Mutating a minibinder against a TetR C-terminal domain protein

The target, a tetracycline repressor TetR C-terminal domain-containing protein from Actinoallomurus iriomotensis: MADSMFEAEMAVLDRPGPGMDWADWLVARSRAVRRAMLSHRDGGRLREHMHDPSGQWPGLELLLQMMEEAGFTVEDAMSAIFAVGHHILGSVIAQQEDQVPPGAGNAGIDARRFPRVARAVALRAEGRDHDREFEYGLAMLVAGCRAMLDRR

The starting minibinder: MRVSEYLSSPEYIRELFDLGFSPLEVVFLSFLDYPDVADDGSDGQEVLQAILAGVRRVARERARR

Backbone model:
């Protein structure tokens, strides 16, 4: 059941829905890519998906096409797509590494000299909201892409 | 060959490096172009780690030459 719903969501995201602009699609695709990297699906379903070399590139091509149609050059679209890709990877890797308990508390921070660092570390010790951190960075990147497009 | 095995293979990774993609770009493209990269629903995190290990290994081999 959950696996079938996930595959249906991924199939819909293989092409833009009605009314999606380039930014809506980039956000939706980014969330899907992140979810795939973090996935830990329940057992009992075997995928018999064999590699088909003729299927390489369709994800990148579609994003480039949509962004070029919106007014990006291919070079700028590539830069934007991979900036988002780097954010996805960094967020996923940080989340996976966050499962290891910290080795030390805040013992090395001089809060008189560095009160904001001490406060930030204390907030991190309460637990990280990785979804919120990911979404914040994604929103900043997309807003930047819109600003770059408007300068043209 | 299964998609997950292909995406971590040196043949695939070298091909993308030869096209000019960097290690992290290869990892991202793998999930962008193959959104169902985890073949059995339990493997997305394992596939990610396998691709990361593969790109690191190929990059080291190329730097020694």
């Amino acid at each position: 059941m959950a696996d079938s719903m996930f595959e249906a969501e991924m199939a819909v995201l293989d092409r833009p829905g009605p009314g999606m602009d380039w930014a809506d699609w980039l956000v939706a695709r980014s969330r899907a890519v992140r979810r795939a990297m973090l996935s830990h699906r329940d057992g009992g379903r075997l995928r018999e998906h064999m590699h088909d070399p003729s299927g390489q590139w369709p994800g990148l091509e579609l994003l480039l096409q949509m962004m070029e149609e919106a007014g990006f050059t291919v070079e700028d679209a590539m830069s934007a797509i991979f900036a988002v890709g780097h954010h996805i990877l960094g967020s996923v890797i940080a989340q996976q590494e966050d499962q290891v308990p910290p080795g030390a508390g805040n013992a090395g921070i001089d809060a008189r000299r560095f009160p904001r660092v001490a406060r930030a570390v204390a907030l991190r010790a309460e637990g990280r909201d990785h979804d919120r951190e990911f979404e914040y960075g994604l929103a900043m990147l997309v807003a930047g892409c819109r600003a770059m497009l408007d300068r043209r | 060959m299964r998609v997950s095995e292909y995406l971590s293979s040196p043949e695939y990774i070298r091909e993308l490096f030869d096209l000019g993609f960097s290690p992290l770009e290869v990892v991202f493209l793998s999930f962008l172009d193959y959104p169902d990269v985890a073949d059995d629903g339990s493997d997305g995190q394992e596939v990610l780690q396998a691709i990361l290990a593969g790109v690191r290994r190929v990059a080291r081999e190329r730097a020694r030459r």

The binder's third helix lies across a largely hydrophobic surface that includes target M37, W57, F82 and L89. Its N-terminus and fourth helix reach more polar loop positions, including target S39 and H51. Below, target residues are labeled as such, and all others belong to the binder. Every structure and binding effect here is predicted by computation, not measured.

Each round mutates the best design so far, called the parent sequence. Round 1 combines E25H and P35A and ranks worse. In the third helix, H25 keeps the glutamate's contact with target F82 and adds target H86, while A35, like the proline, only grazes the surface. The binder shifts, and its N-terminal region loses target H51, which may outweigh the gain.

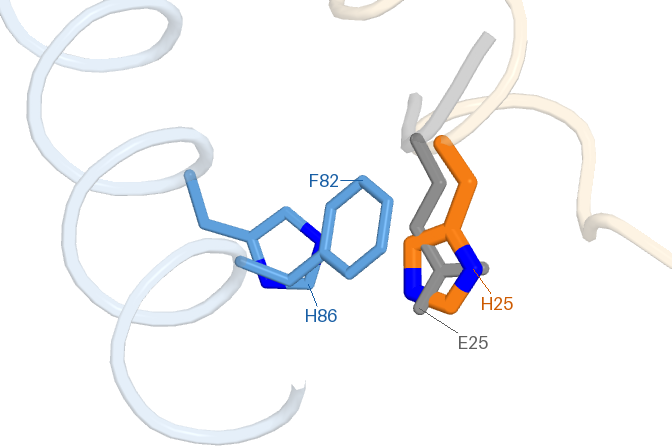
E25H beside target F82 and H86, with the old side chain gray, the new one orange and target residues blue. Dashes in these pictures mark polar contacts in a single prediction; the text goes by what most predictions agree on, which may be fewer bonds.

Round 2 tries L24T and F31Y, and predicted binding is much weaker. In the parent, L24 skims target H86 and L89, while F31 rests against target A36 and M37. Both mutations add a hydroxyl, which can be costly to bury, but the variant has no reliable placement to test that explanation.

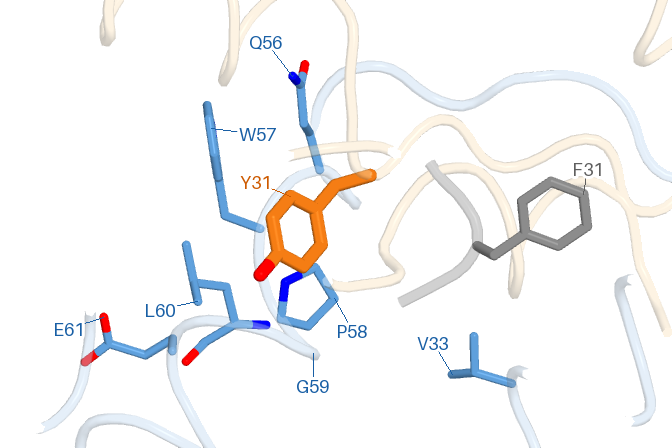
F31Y, overlaid on the parent's pose, with target V33, W57 and L60.

Round 3 brings V3P, E25D, D33N and G41P, and the result scores above the parent. D25 retains target F82 and adds a hydrogen bond to target H86. Where D33 bonded to the backbone of target W57, G59 and L60, N33 bonds to target Q56 and the backbone of target P53 and G55; an amide can donate hydrogen bonds as well as accept them. As the binder shifts, position 3 moves from target H51 to target G44, R45 and L46, and loop residue P41 settles against target F6 and R41. No single mutation can be credited, and all four enter the parent sequence.

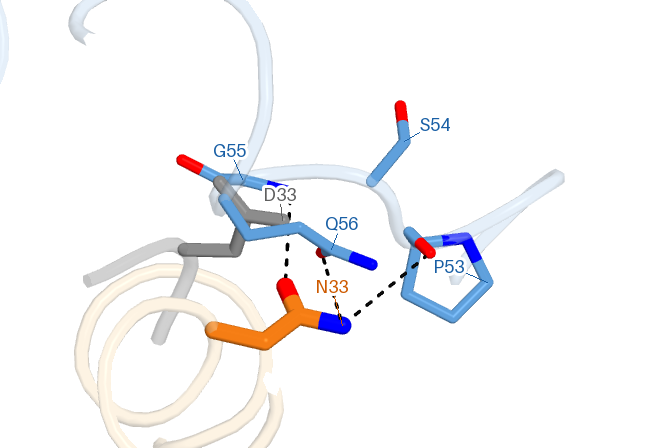
D33N with target P53, S54, G55 and Q56, the old binder overlaid on the new pose.

In round 4, P35V and L52R are computed to be strongly favorable. In the fourth helix, R52 preserves the leucine's contact with target I93 and adds a salt bridge to target E97, as suits a long aliphatic stem with a positive tip. V35 trades target M10 for target L13 and restores a backbone NH to the third helix. The binder shifts again, bringing Y6 onto target H51 and Y12 onto target P53. Both mutations carry forward into the new parent.

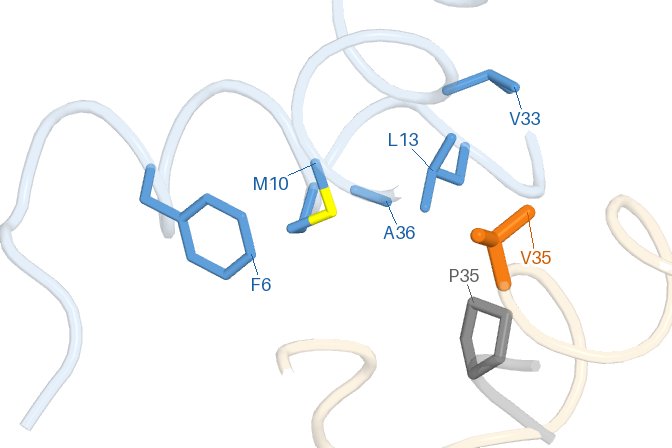
P35V near target M10, L13 and A36.

Round 5 introduces F31L, D43H, L48W and R52E, and ranks far worse. The smaller L31 keeps target M37 but releases target V33 and A36. In the loop, H43 exchanges the aspartate's salt bridge with target R41 for contacts with target H40. E52 has no lasting contact, plausibly because target E97 repels it. W48 extends beyond target M37 to target V92, I93 and Q96, but this broader packing does not rescue the set.

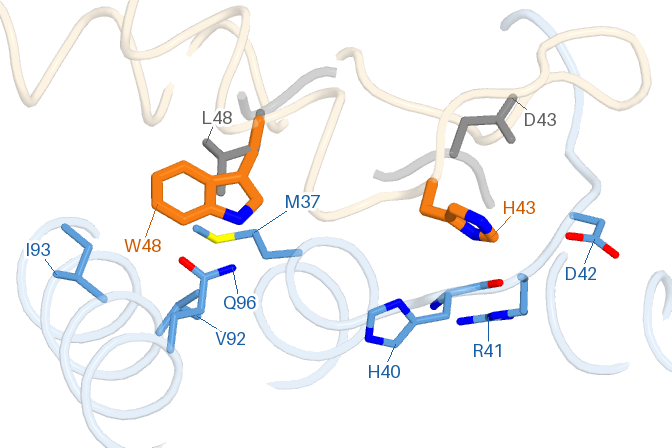
L48W and D43H with target M37, H40, R41, V92, I93 and Q96.

The round 6 variant, F21Y with R52W, is inferior by the score. F21, just before the third helix, lies against target W57, M78 and F82, whereas the more polar Y21 retains only target F82. W52 loses the salt bridge and scarcely reaches target I93. Either loss could explain the result.

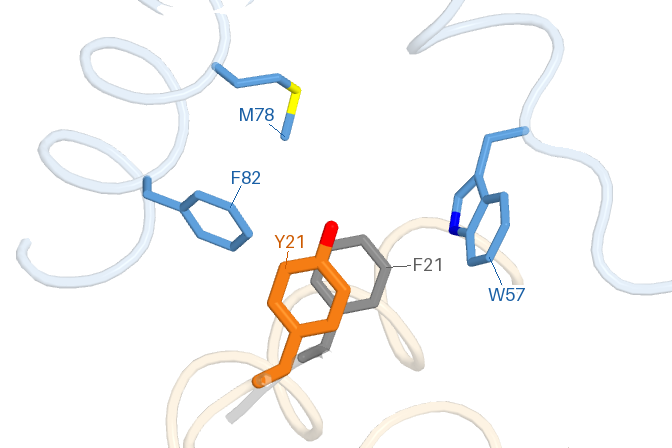
F21Y beside target W57, M78 and F82.

Round 7 makes Y12L, F31Y, V37L and D43H, and scores far below the parent. The model cannot place this binder confidently, so only the old contacts are informative. Y12, in the second helix, packs against target P53 and hydrogen-bonds to target Q56, which a leucine side chain cannot do. V37 meets target D52 and G55, and the packing of F31 and salt bridge of D43 are again at stake.

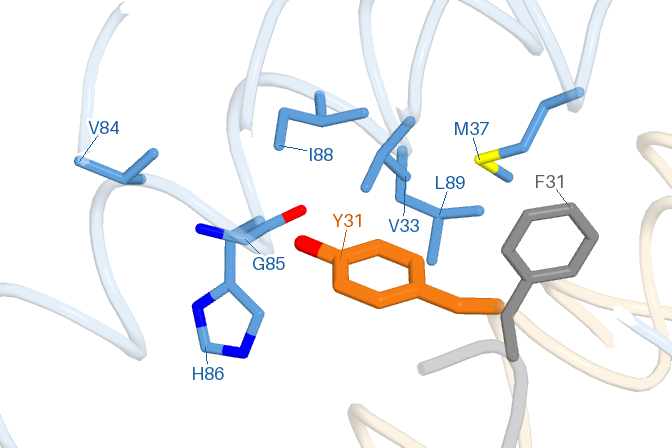
F31Y with target V33, M37, I88 and L89.

Round 8 tests R2A, P3I, L32H and E46N, which together are computed to be highly unfavorable. In the parent, R2 contacts target L46, P3 contacts target H49, and E46 hydrogen-bonds to target H40 from the fourth helix. L32 only brushes target R29 and V33. The new complex is too uncertain to show which change matters.

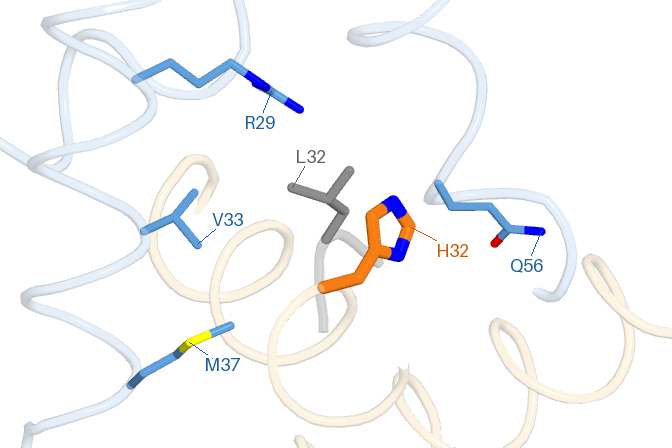
L32H, overlaid on the parent's pose, with target R29, V33, M37 and Q56.

With Y6F and Q45E in round 9, predicted binding is essentially unchanged. In the first helix, F6 keeps the tyrosine's contacts with target H51 and P53 and adds target D52, suggesting that the hydroxyl is dispensable. E45 loses the glutamine's packing and its hydrogen bond to target L38, but preserves the backbone bonds to target M37 and S39. The effects could be small or could cancel, and the parent stays.

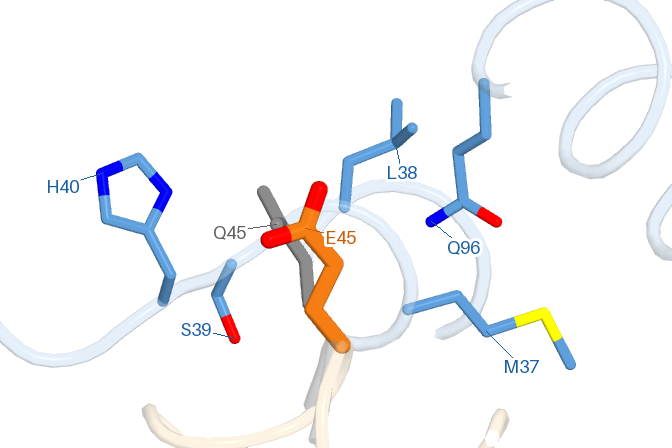
Q45E beside target M37, L38, S39 and H40.

Round 10 combines L29F, S42P, Q45K and R52L; the variant ranks much worse and has no dependable pose. In the parent, L29 fits against target W57 and F82, Q45 lies along target L38 to H40, and loop residue S42 hydrogen-bonds to target S39, H40 and R41. Proline lacks serine's hydroxyl and backbone NH, so it could disrupt that network, and L52 cannot form a salt bridge.

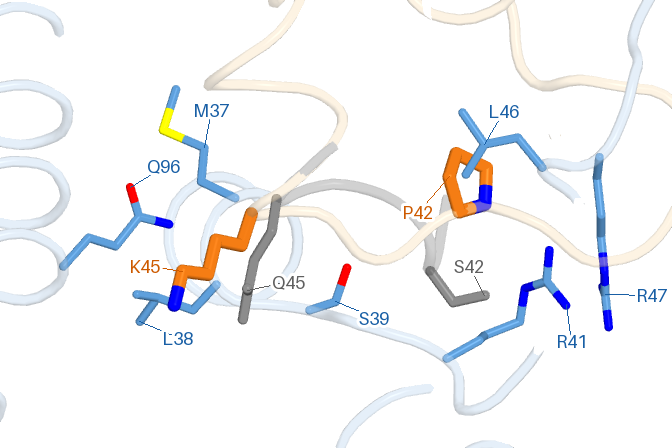
Q45K and S42P, overlaid on the parent's pose, with target L38, S39 and R41.

For L16S and L29M, in round 11, predicted binding is far weaker. M29 still touches target W57 and F82, as the leucine did. In the second helix, however, S16 gives up the leucine's packing against target W57, and nearby Y12 loses target Q56. Removing hydrophobic cover from the tryptophan is a likely cause, although L16S is not tested alone.

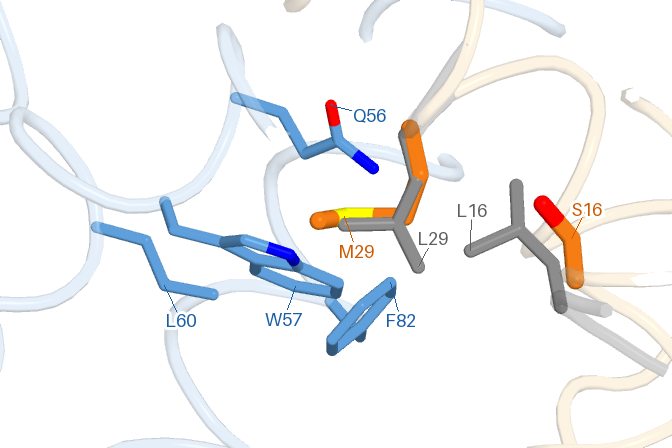
L29M and L16S with target Q56, W57, L60 and F82.

Round 12 pairs M1H with S42Q and scores well below the parent, with no trustworthy placement. M1 bonds to target H49 through its backbone, which histidine could also do in principle. Suspicion therefore falls on position 42, where the compact serine lies against target F6 and R41 and a longer glutamine may not fit.

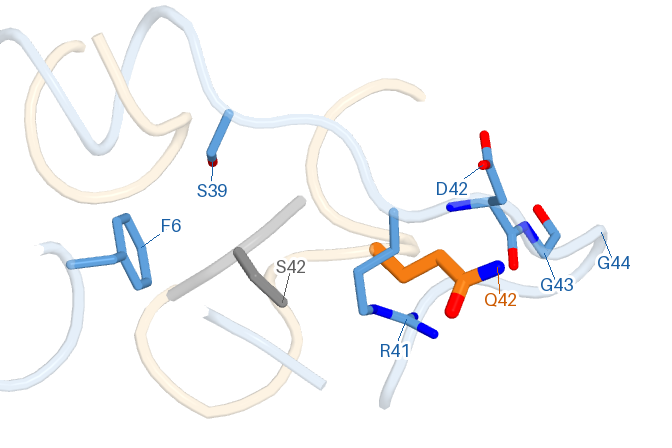
S42Q, overlaid on the parent's pose, with target F6, S39 and R41.

In round 13, D43T and E46K prove greatly inferior by the score. The parent's acids engage target R41 and H40, respectively. Removing both and adding a lysine probably suits this arginine-rich loop poorly, though the binder's position is too uncertain to confirm it.

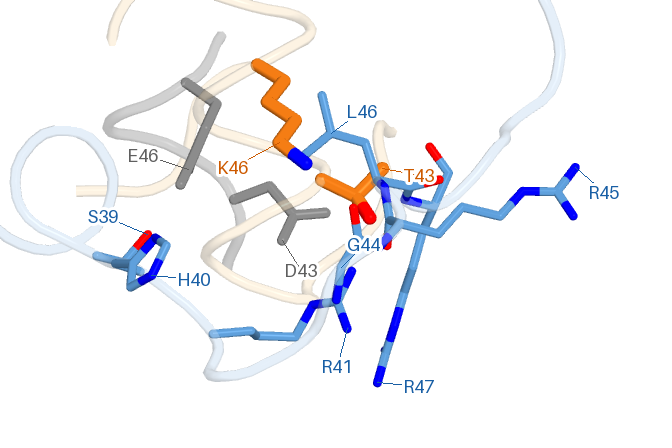
D43T and E46K, overlaid on the parent's pose, with target H40, R41, R45 and R47.

Round 14 applies Y6K, Y12E, L24V and F31V, and is computed to be very unfavorable. No credible pose emerges. The rings that cover target H51, P53 and Q56 become charged side chains, while L24, on target H86 and L89, and F31, on target V33, A36 and M37, both shrink. Lost packing is a plausible common cause.

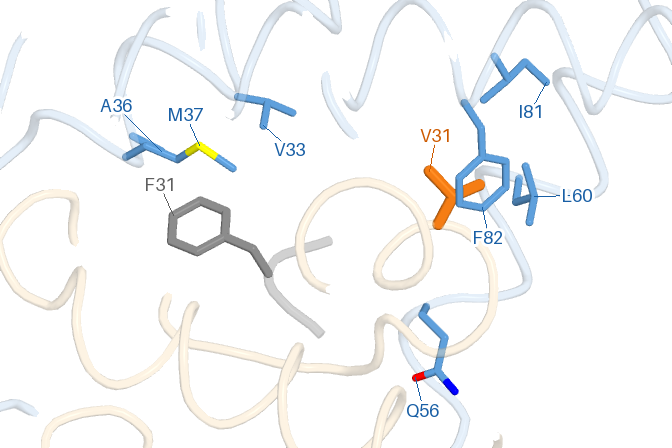
F31V, overlaid on the parent's pose, with target V33, A36 and M37.

D36K and E46D, in round 15, rank far worse and leave the binding mode unresolved. D36, late in the third helix, forms a salt bridge with target R29, which would tend to repel lysine. D46 keeps its negative charge but may be too short to reach target H40.

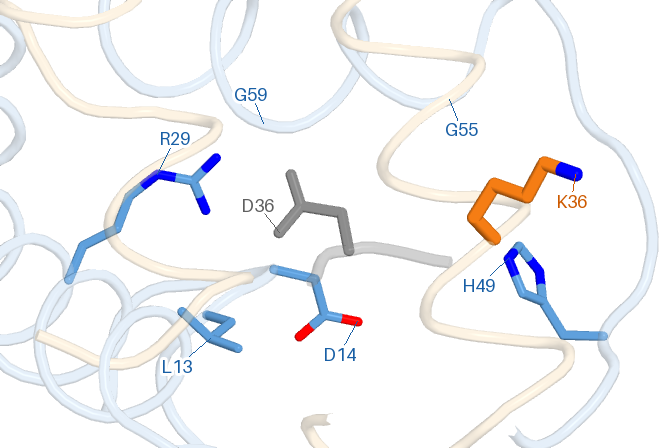
D36K, overlaid on the parent's pose, with target D14, R29 and H49.

Round 16 tries V37Y and L48I, and predicted binding is much weaker. Position 37 leaves target D52 and G55 to pack against target M50 and H51 and hydrogen-bond to their backbone. I48 only grazes target M37, which the leucine packed against, and D43 loses its salt bridge to target R41. These losses may outweigh the new bonds.

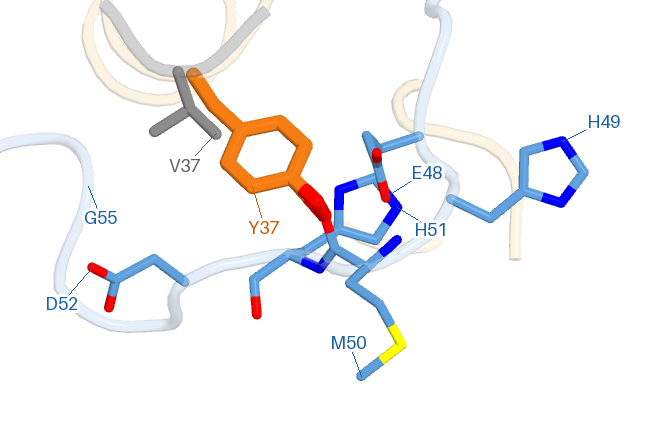
V37Y with target M50, H51, D52 and G55.

The best design overall is the parent from round 4, carrying V3P, E25D, D33N, P35V, G41P and L52R. It ranks far better than the start, and its interface is predicted with confidence.

The final sequence: MRPSEYLSSPEYIRELFDLGFSPLDVVFLSFLNYVDVADDPSDGQEVLQAIRAGVRRVARERARR

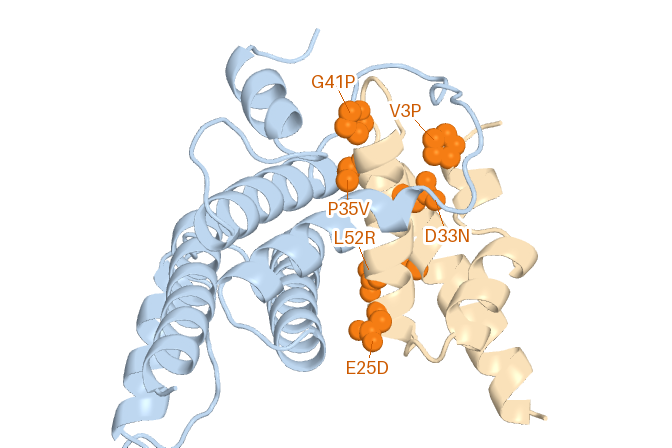
The final complex, with the target pale blue, the binder pale orange and side chains that differ from the start as orange spheres.

Because mutations always come in groups, the preferences at individual positions are inferences. The predictions favor hydrophobic side chains at L16, F21 and L29 around target W57 and F82, with L19 and F28 alongside. They also favor phenylalanine at 31 and leucine at 48 against target M37, leucine at 24 against target L89, and valines at 35 and 37. Y12 supplies a ring and a hydrogen bond near target Q56, while either tyrosine or phenylalanine appears to serve at 6.

Around this core, the predictions favor matched polar partners: D25 with target H86, N33 with target Q56, D36 with target R29, D43 with target R41, E46 with target H40 and R52 with target E97. A small serine at 42 and the backbone of residue 45 hold the stretch around target S39. The changes to avoid, on this evidence, are reversing those charges, putting proline or glutamine at 42, and shrinking the core side chains or adding hydroxyls to them.